Target, the UPF0102 protein CLV93_102361 from Prolixibacteraceae: MTRKSRELGEKGEQIAADYLTRKGYRIIERNWIFDHKELDIIAYDGDDLVFVEVKTRTGYQYEHPLEAISSGKIRNLVTAADIFLRMRNLDVESRFDVITVVFYGEKFELQHYPGAFIPPVN

Starting binder, a 119-residue nanobody: QVQLVESGGGMVQPGGSLRLSCAASGFTFSDYLMSWVRRAPGKGPEWVSYINPKGNLKLYADSVKGRFTISRDNAKNTLYLQMNSLKPEDTALYYCARTDFFSPDKEYWGQGTQVTVSS

Computed backbone of the complex, before any changes:
């Protein structure tokens, strides 16, 4: 991953975090890592714990922002979330959300997809 | 030996409800992530839902979100799928599966239970 690409991802994540805060979510963790598995943003939406995956793109990329997340990525995310719940001894309902941030120079478009994981199927 | 036995399928009219059960044995059920997978006529397997070992992380396919509810009773070693507002496209053989995200080739499936939604 290039320095420019990593910096863009960090900017997108901050935008997503600001959006979630304005929407009334309470963010409790960012960039949580365990055993090579990463969770981007972890926040409460009321009584529900939400694991938010942030996808950052530039311009009019060919791929749709909700392009299917690979089965390996989904496995890592679900495992990381389960570990997080166990390590923190959390007995709350939880879900995954996706936020896409698409940059057009200094401007951006943000879309929030609550409960949106589309795993690969055959 | 791992054994998964699904039940609760049947024939139902559109808009109806069914509750599927999966009895698990031969492993420590409460340690494993569980899932429902379905296979419609002439189609490949389609993932329906996941539930983590504790039961507080649940994921659903878009096609069933808001209509189906996965749950588990770890004291009874049983996985459930509550299916409401059933549609003809939900017609399929429904499998209970022990999912292993670290070793996918160690995934175990039951024999399936048939759900038929027709008028």
């Amino acid at each position: 991953m290039t320095r420019k690409s990593r910096e863009l991802g960090e900017k997108g994540e901050q935008i997503a975090a600001d959006y979630l805060t304005r929407k009334g979510y309470r963010i409790i963790e960012r960039n949580w890592i365990f055993d090579h598995k990463e969770l981007d943003i972890i926040a409460y939406d009321g009584d529900d714990l939400v694991f938010v995956e942030v996808k950052t793109r530039t311009g009019y990329q060919y791929e749709h922002p909700l392009e299917a997340i690979s089965s390996g990525k989904i496995r890592n995310l679900v495992t990381a979330a389960d570990i997080f719940l166990r390590m923190r001894n959390l007995d709350v309902e939880s879900r995954f959300d996706v936020i896409t941030v698409v940059f057009y120079g200094e401007k951006f478009e943000l879309q929030h997809y609550p409960g949106a994981f589309i795993p690969p199927v055959n | 030996q791992v054994q998964l036995v699904e039940s609760g399928g049947g024939m139902v009219q559109p808009g109806g409800s069914l509750r599927l059960s999966c009895a698990a044995s031969g492993f420590t059920f409460s340690d494993y992530l569980m899932s429902w997978v379905r296979r419609a006529p002439g189609k490949g397997p389609e993932w329906v839902s996941y539930i983590n070992p504790k039961g507080n992380l649940k994921l659903y396919a878009d096609s069933v979100k808001g209509r189906f509810t996965i749950s588990r009773d770890n004291a009874k070693n049983t996985l459930y799928l509550q299916m409401n507002s059933l549609k003809p496209e939900d017609t399929a053989l429904y499998y209970c599966a022990r999912t292993d995200f670290f070793s996918p080739d160690k995934e175990y499936w039951g024999q399936g239970t048939q759900v038929t939604v027709s008028s």

The site spans a target helix and the strands and loops beside it. The helix mixes hydrophobic residues (Ile74, Val78, Ile83) with charged ones (Arg75, Asp82, Arg86), and nearby lie an acidic stretch around Asp91 and Glu93 and an aromatic pair, Phe96 and Phe117. The starting nanobody sets CDR3 against the helix, while CDR2 reaches the acidic stretch and the aromatics. Numbering is sequential along each chain, without any antibody scheme.

All the interfaces here are computer models, so every effect on binding is predicted rather than measured. Each design is made from, and compared with, the best one so far, which I call the incumbent.

With Gly55His/Asn56Thr in CDR2, the binder ends up with worse predicted binding. Gly55 only grazes target Glu93, but Asn56 hydrogen-bonds to the backbone of target Leu90 and Val92, and its own backbone pairs with that of target Ser94. The variant cannot be placed reliably, so its contacts are unknown. Disturbing that network is a plausible cost, although the two mutations cannot be separated.

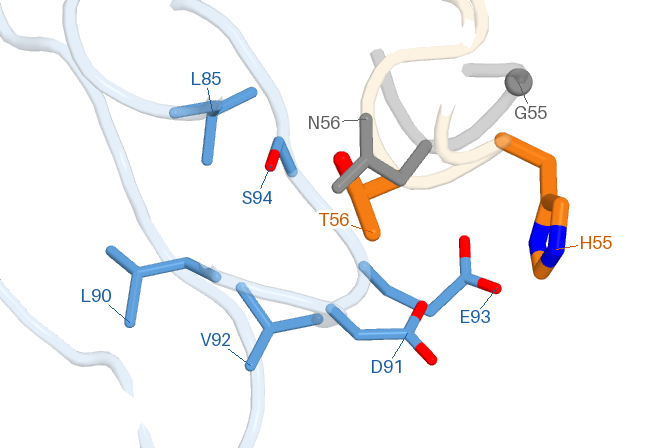
Gly55His/Asn56Thr near target Leu90 to Ser94, with old side chains in gray, new ones in orange and target residues in blue. Here and below, any dashes link polar atoms that lie close in one sampled model; the text goes by what most predictions agree on, which may be fewer bonds.

Predicted binding with Leu33Tyr/Asn56Lys worsens. Leu33, in CDR1, sits just within reach of target Val78, and tyrosine puts a larger ring there. Lysine meanwhile removes the short amide that bonds to the target backbone. The model gives no dependable arrangement for this design, and either change could be responsible.

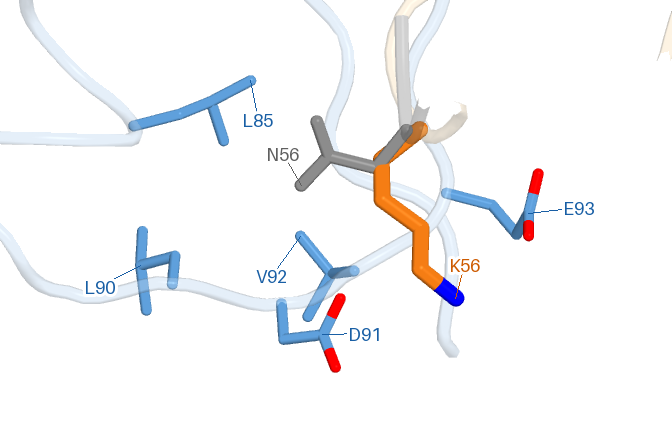
The Asn56Lys mutation beside target Leu85 and Leu90 to Glu93.

On its own, the Asn56Lys change decreases the binder's predicted affinity for the target. Here, then, lysine is unfavorable even without the tyrosine. There is again no trustworthy structure, but asparagine can both donate and accept hydrogen bonds close to the main chain, which a long, flexible lysine cannot reproduce.

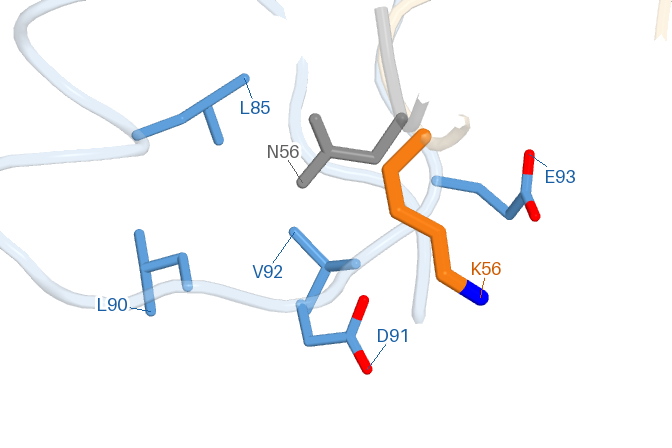
Asn56Lys with target Leu90, Asp91, Val92 and Glu93.

As for Leu59Val/Phe101Leu, the binder is predicted to bind better, and this design becomes the incumbent. In CDR2, Val59 keeps the contacts that leucine makes with target Phe96 and Phe117. In CDR3, Phe101 lies against target Arg75 and Val78, whereas Leu101 rests on Thr79.

The rest of the interface shifts too. Binder Leu33 and Tyr50 settle against target Val78 and Ile74 respectively, and binder Lys54 trades a hydrogen bond to the backbone of target Leu90 for a salt bridge with Asp91. In the framework, Trp47 leaves target Pro119 and Lys65 loses its bond to target Gly115. The smaller side chains may let the nanobody seat differently on the helix, but neither can take the credit alone.

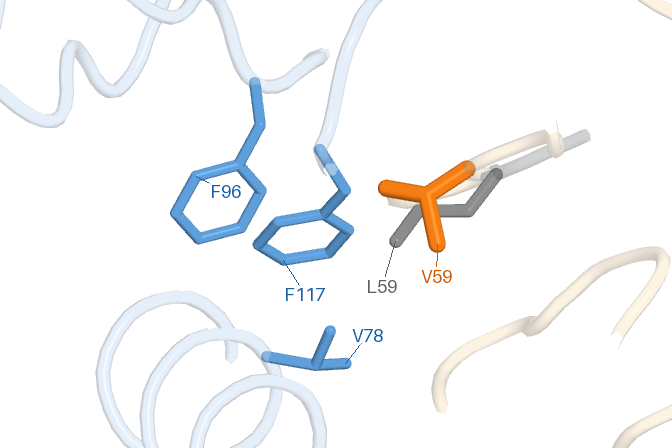
Leu59Val among target Val78, Phe96 and Phe117.

Modelled binding with Asn56Tyr/Leu57Tyr worsens sharply. In the incumbent, Leu57 of CDR2 is tucked between helix and strand, touching target Val78, Ala81, Ser94, Arg95 and Phe96, right beside the hydrogen bonds of binder Asn56. No convincing complex emerges for the variant. My inference is that two bulky rings are too much for this closely fitted stretch.

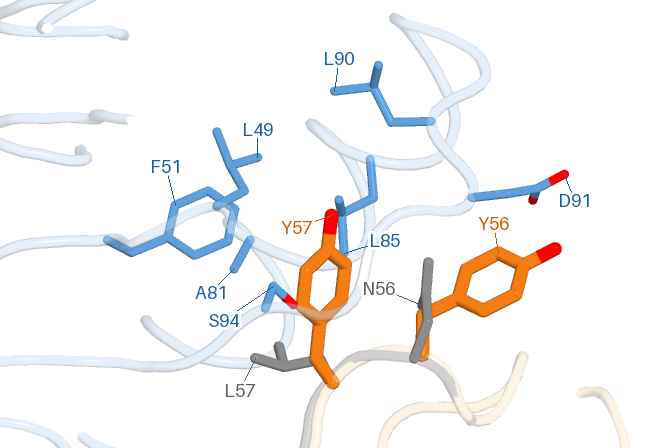
Asn56Tyr/Leu57Tyr laid onto the incumbent's pose, near target Ala81, Leu85, Leu90 and Ser94.

Within CDR2, the Tyr50Asp change greatly decreases predicted affinity. Tyr50 leans on target Ile74, a hydrophobic surface that a short, charged aspartate would cover poorly. The variant's placement is uncertain, but lost packing and the cost of taking a carboxylate out of water are both reasonable explanations.

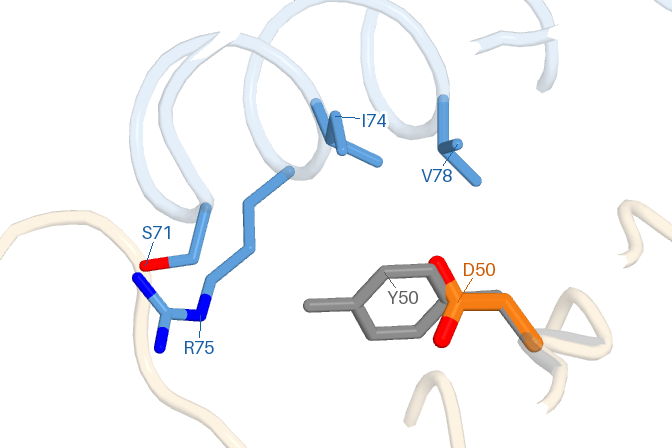
Tyr50Asp superimposed on the incumbent's pose, with target Ser71, Ile74, Arg75 and Val78.

With Leu57Val, the binder is expected to bind far worse. The swap looks conservative, but valine is shorter and branches right next to the backbone. It probably cannot span the space that leucine fills between target Val78 and Ala81 on one side and Ser94 to Phe96 on the other, though there is no reliable structure to confirm this.

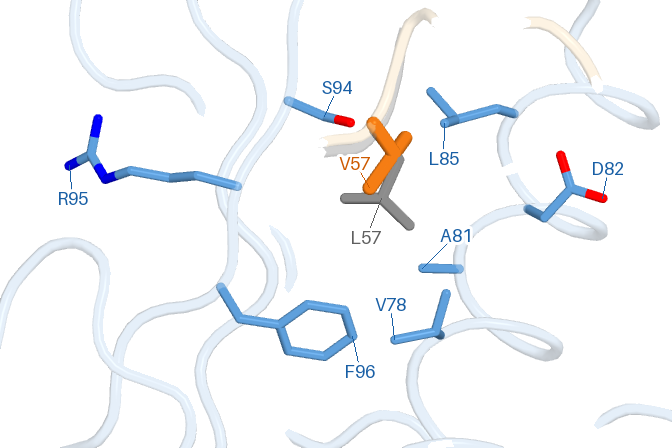
Leu57Val laid onto the incumbent's pose, among target Val78, Ala81, Ser94 and Phe96.

Predicted binding with Pro53Ala/Phe102Arg holds, and the incumbent stays. Both original residues are marginal here: Pro53 in CDR2 brushes target Asp82 and Arg86, and Phe102 in CDR3 brushes target Lys37. Ala53 still just reaches Arg86, while Arg102 finds no lasting partner. Binder Leu33 and Leu57 also lose target Val78, and binder Lys54 loses its salt bridge. The contacts do not explain why those losses cost so little.

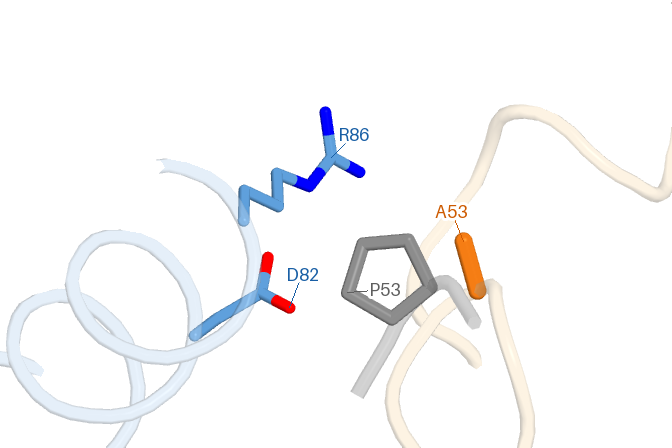
Pro53Ala next to target Asp82 and Arg86.

The Val59Met change lowers the binder's computed affinity. Val59 sits against target Phe96 and Phe117, and where methionine would go is unresolved. Since both leucine and valine can make those contacts, the patch may suit a compact, branched side chain better than a long, flexible one.

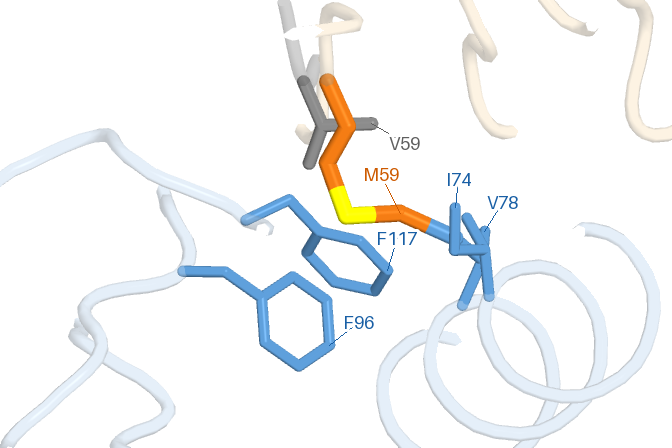
Val59Met with target Ile74, Val78, Phe96 and Phe117.

As for Asn56Phe, the binder ends up binding worse in the prediction. A phenyl ring cannot replace the amide's hydrogen bonds to the backbone of target Leu90 and Val92. The modelling does not settle on a bound position, but the result suggests that hydrophobic bulk is a poor exchange for polar contacts here.

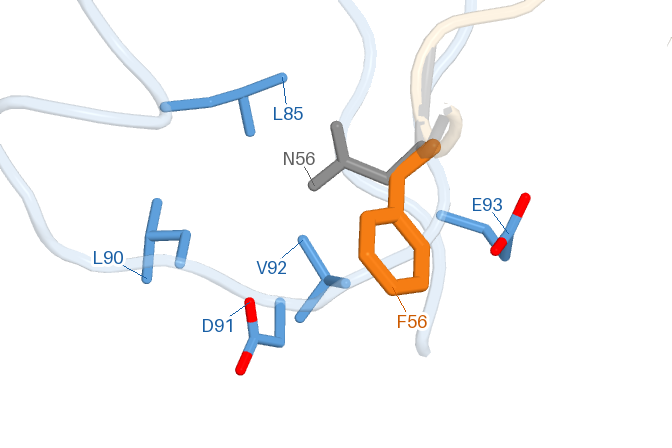
Asn56Phe superimposed on the incumbent's pose, beside target Leu85 and Leu90 to Glu93.

Predicted binding with Asn56Lys/Phe102Tyr improves, and both mutations are carried forward. Lys56 keeps the backbone pairing with target Ser94, lies along Asp91, Val92 and Glu93, and forms both a salt bridge with Asp91 and a hydrogen bond to its backbone. Tyr102 rests on target Ile83, where phenylalanine only skims Lys37. Elsewhere, the backbone of binder Asp31 bonds to target Arg86, binder Tyr50 reaches target Val78, and binder Lys65 regains target Gly115. Binder Lys54 gives up its bridge to Asp91, and binder Leu57 loses target Val78 and Ala81.

Recall that Asn56Lys alone is unfavorable in the starting nanobody. Either Tyr102 outweighs a cost, or the Val59/Leu101 background positions the lysine more usefully. These designs cannot tell the two apart.

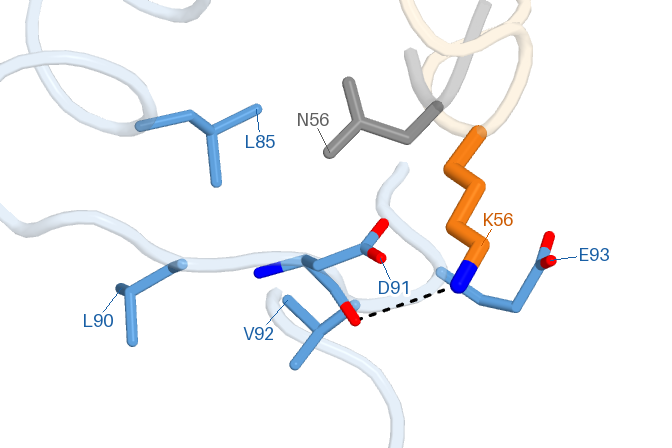
Asn56Lys alongside target Asp91, Val92 and Glu93.

Within CDR3, the Glu107Asp change greatly increases predicted affinity, giving a new incumbent. Both acids form a salt bridge with target Arg75, so the difference is one methylene of reach. With aspartate, the backbone of binder Asp100 gains a hydrogen bond to that arginine and the backbone of binder Leu101 gains one to target Lys37, while binder Thr99 eases away from Arg75. The shorter bridge plausibly draws the loop into a better hydrogen-bonding position.

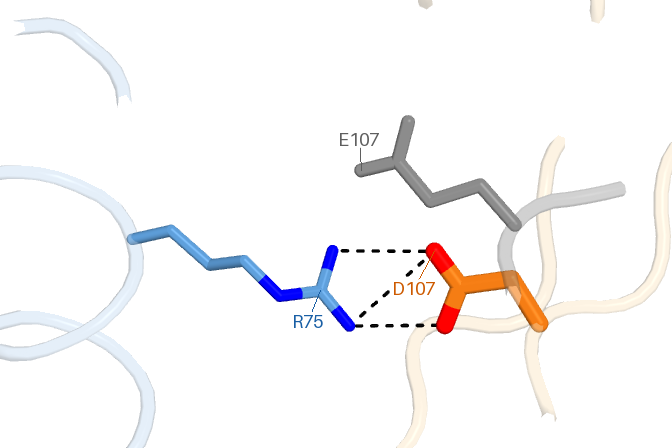
Glu107Asp and target Arg75.

With Thr99Glu/Leu101His in CDR3, the binder ends up with far worse predicted binding. Thr99 has only glancing contact with the helix, whereas Glu99 makes a salt bridge to target Arg75. His101 keeps target Thr79 and Arg86 and hydrogen-bonds to Asp82, but lacks leucine's contact with Ile83 and its backbone bond to Lys37. The new polar contacts may not repay the cost of shedding water, especially as Arg75 already has binder Asp107 for a partner.

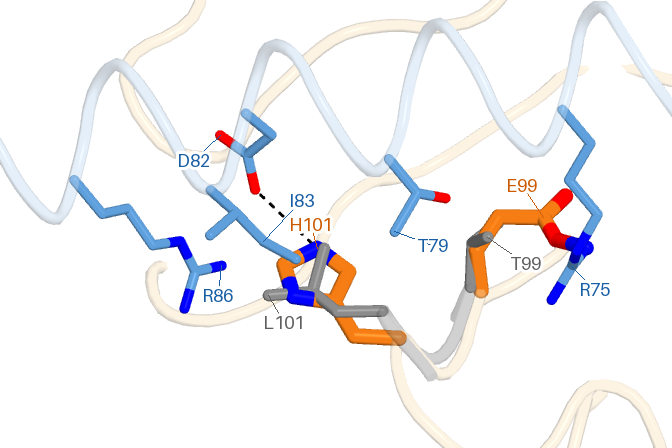
Thr99Glu/Leu101His with target Arg75, Thr79, Asp82, Ile83 and Arg86.

Computed binding with Tyr50Arg worsens by a wide margin. Tyr50 now lies against target Arg75 and Val78, so arginine would bring a positive charge up to another positive charge and a hydrophobic side chain. No dependable structure shows this directly. Still, with aspartate also faring badly, the position seems to call for an uncharged ring.

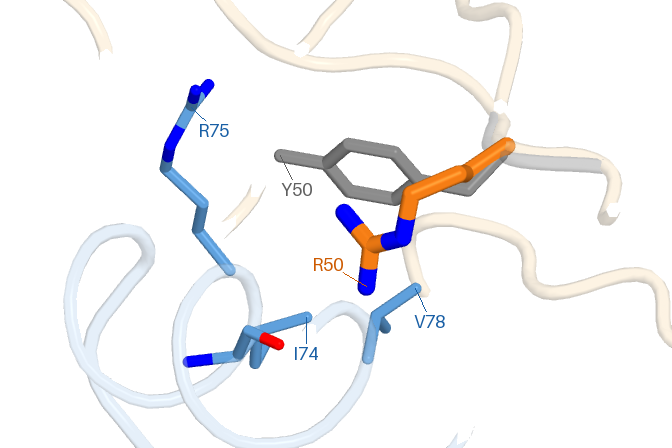
Tyr50Arg laid onto the incumbent's pose, near target Ile74, Arg75 and Val78.

The Lys56Asn/Leu101Phe change, which restores two starting residues, decreases predicted affinity. Asn56 recovers its bonds to the backbone of target Leu90 and Val92 but forfeits the salt bridge with Asp91. Phe101 keeps target Thr79, Asp82 and Arg86, without the Ile83 contact or the backbone bond to Lys37. Binder Tyr50 and Asn52 gain target Ile74 and Asp82 respectively, while binder Asp31, Leu33 and Trp47 lose target Arg86, Thr79 and Ser71. The lysine and leucine pair is favored here, though their separate shares are unknown.

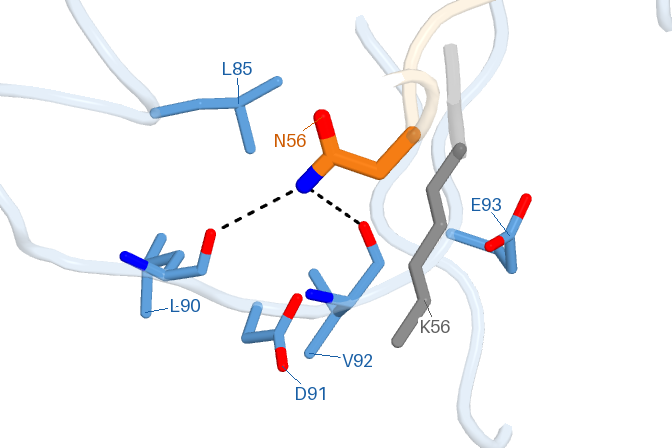
Lys56Asn beside target Leu90, Asp91, Val92 and Glu93.

As for Leu33Asp/Lys56Asn, the binder is predicted to bind far worse. Leu33 covers target Val78 and Thr79 in the incumbent, and aspartate would put a charge on that surface, not far from target Asp82. Lysine's salt bridge goes as well. The drop is steeper than in the previous design, which casts suspicion on Asp33, but that mutation is not isolated and the variant's binding mode is unclear.

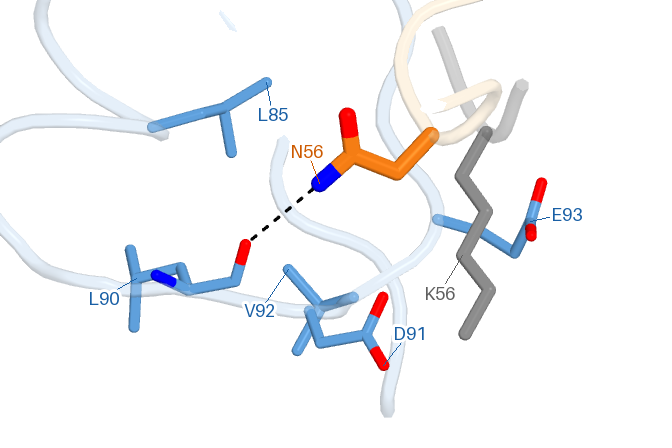
Lys56Asn with target Leu85 and Leu90 to Glu93.

Expected binding with Lys56Asn/Pro104Asp worsens greatly. Asn56 again exchanges the salt bridge for bonds to the target backbone, with the same shifts elsewhere as in Lys56Asn/Leu101Phe. Pro104 in CDR3 rests against target Arg75, whereas Asp104 makes no persistent contact despite its complementary charge. Proline may both supply packing and hold the loop in shape.

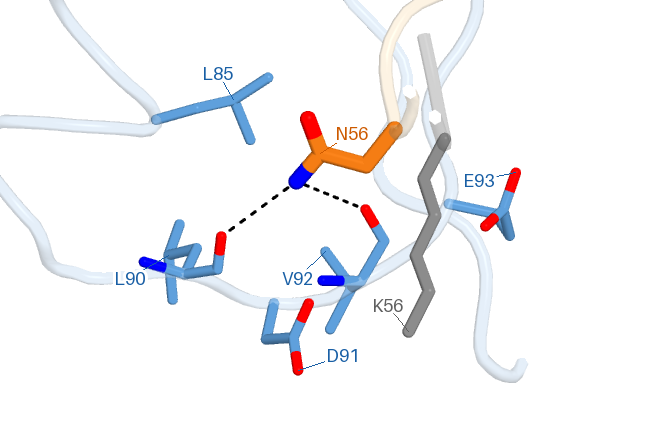
Lys56Asn near target Leu90, Asp91 and Val92.

Within CDR3, the Ser103Ile/Pro104Gly change decreases modelled affinity. Ser103 lightly touches target Arg75 and Pro104 sits against it, but neither replacement engages the target consistently. Binder Tyr102 loses target Ile83, binder Leu33 shifts from target Thr79 to Asp82, and binder Thr99 returns to Arg75. A loop loosened by glycine would fit these changes, although isoleucine could also contribute.

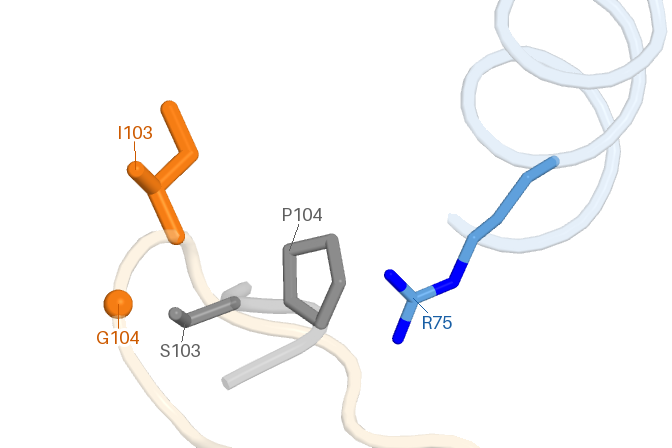
Ser103Ile/Pro104Gly beside target Arg75.

The best design overall carries Asn56Lys/Leu59Val/Phe101Leu/Phe102Tyr/Glu107Asp. It is predicted to bind far better than the start, and its interface is modelled with confidence.

Its sequence: QVQLVESGGGMVQPGGSLRLSCAASGFTFSDYLMSWVRRAPGKGPEWVSYINPKGKLKVYADSVKGRFTISRDNAKNTLYLQMNSLKPEDTALYYCARTDLYSPDKDYWGQGTQVTVSS

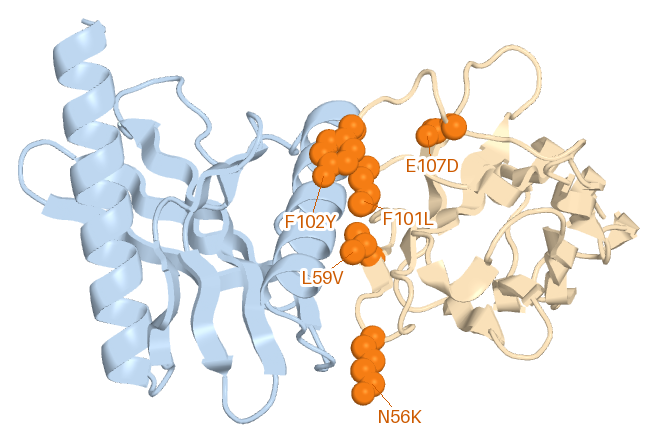
The whole final complex, with the target in pale blue, the binder in pale orange and side chains that differ from the start as orange spheres.

For this target, the predictions favor closely sized, uncharged side chains over the helix and the aromatic pair. That means binder Leu33 and Tyr50 around target Val78, binder Leu57 against target Ser94 to Phe96, and a compact Val59 on target Phe96 and Phe117. Binder position 56 should keep its backbone pairing with target Ser94 and carry a polar side chain. Asparagine is preferred in the starting context, while lysine, bridging to target Asp91, belongs to the best combination.

In CDR3, the predictions favor surrounding target Arg75 with a short acid at 107, proline at 104 and the backbone of residue 100. Aspartate over glutamate at 107 is the one gain traceable to a single mutation. Binder Leu101 and Tyr102 cover the area around target Ile83 and Lys37, though the evidence for each comes from paired mutations.

The clearest things to avoid in the binder are a charge of either sign at 50, valine at 57, methionine at 59 and an aromatic ring at 56. Paired mutations also argue against aspartate at 33, replacing Pro104, and combining Glu99 with His101, which adds a salt bridge yet greatly weakens predicted binding.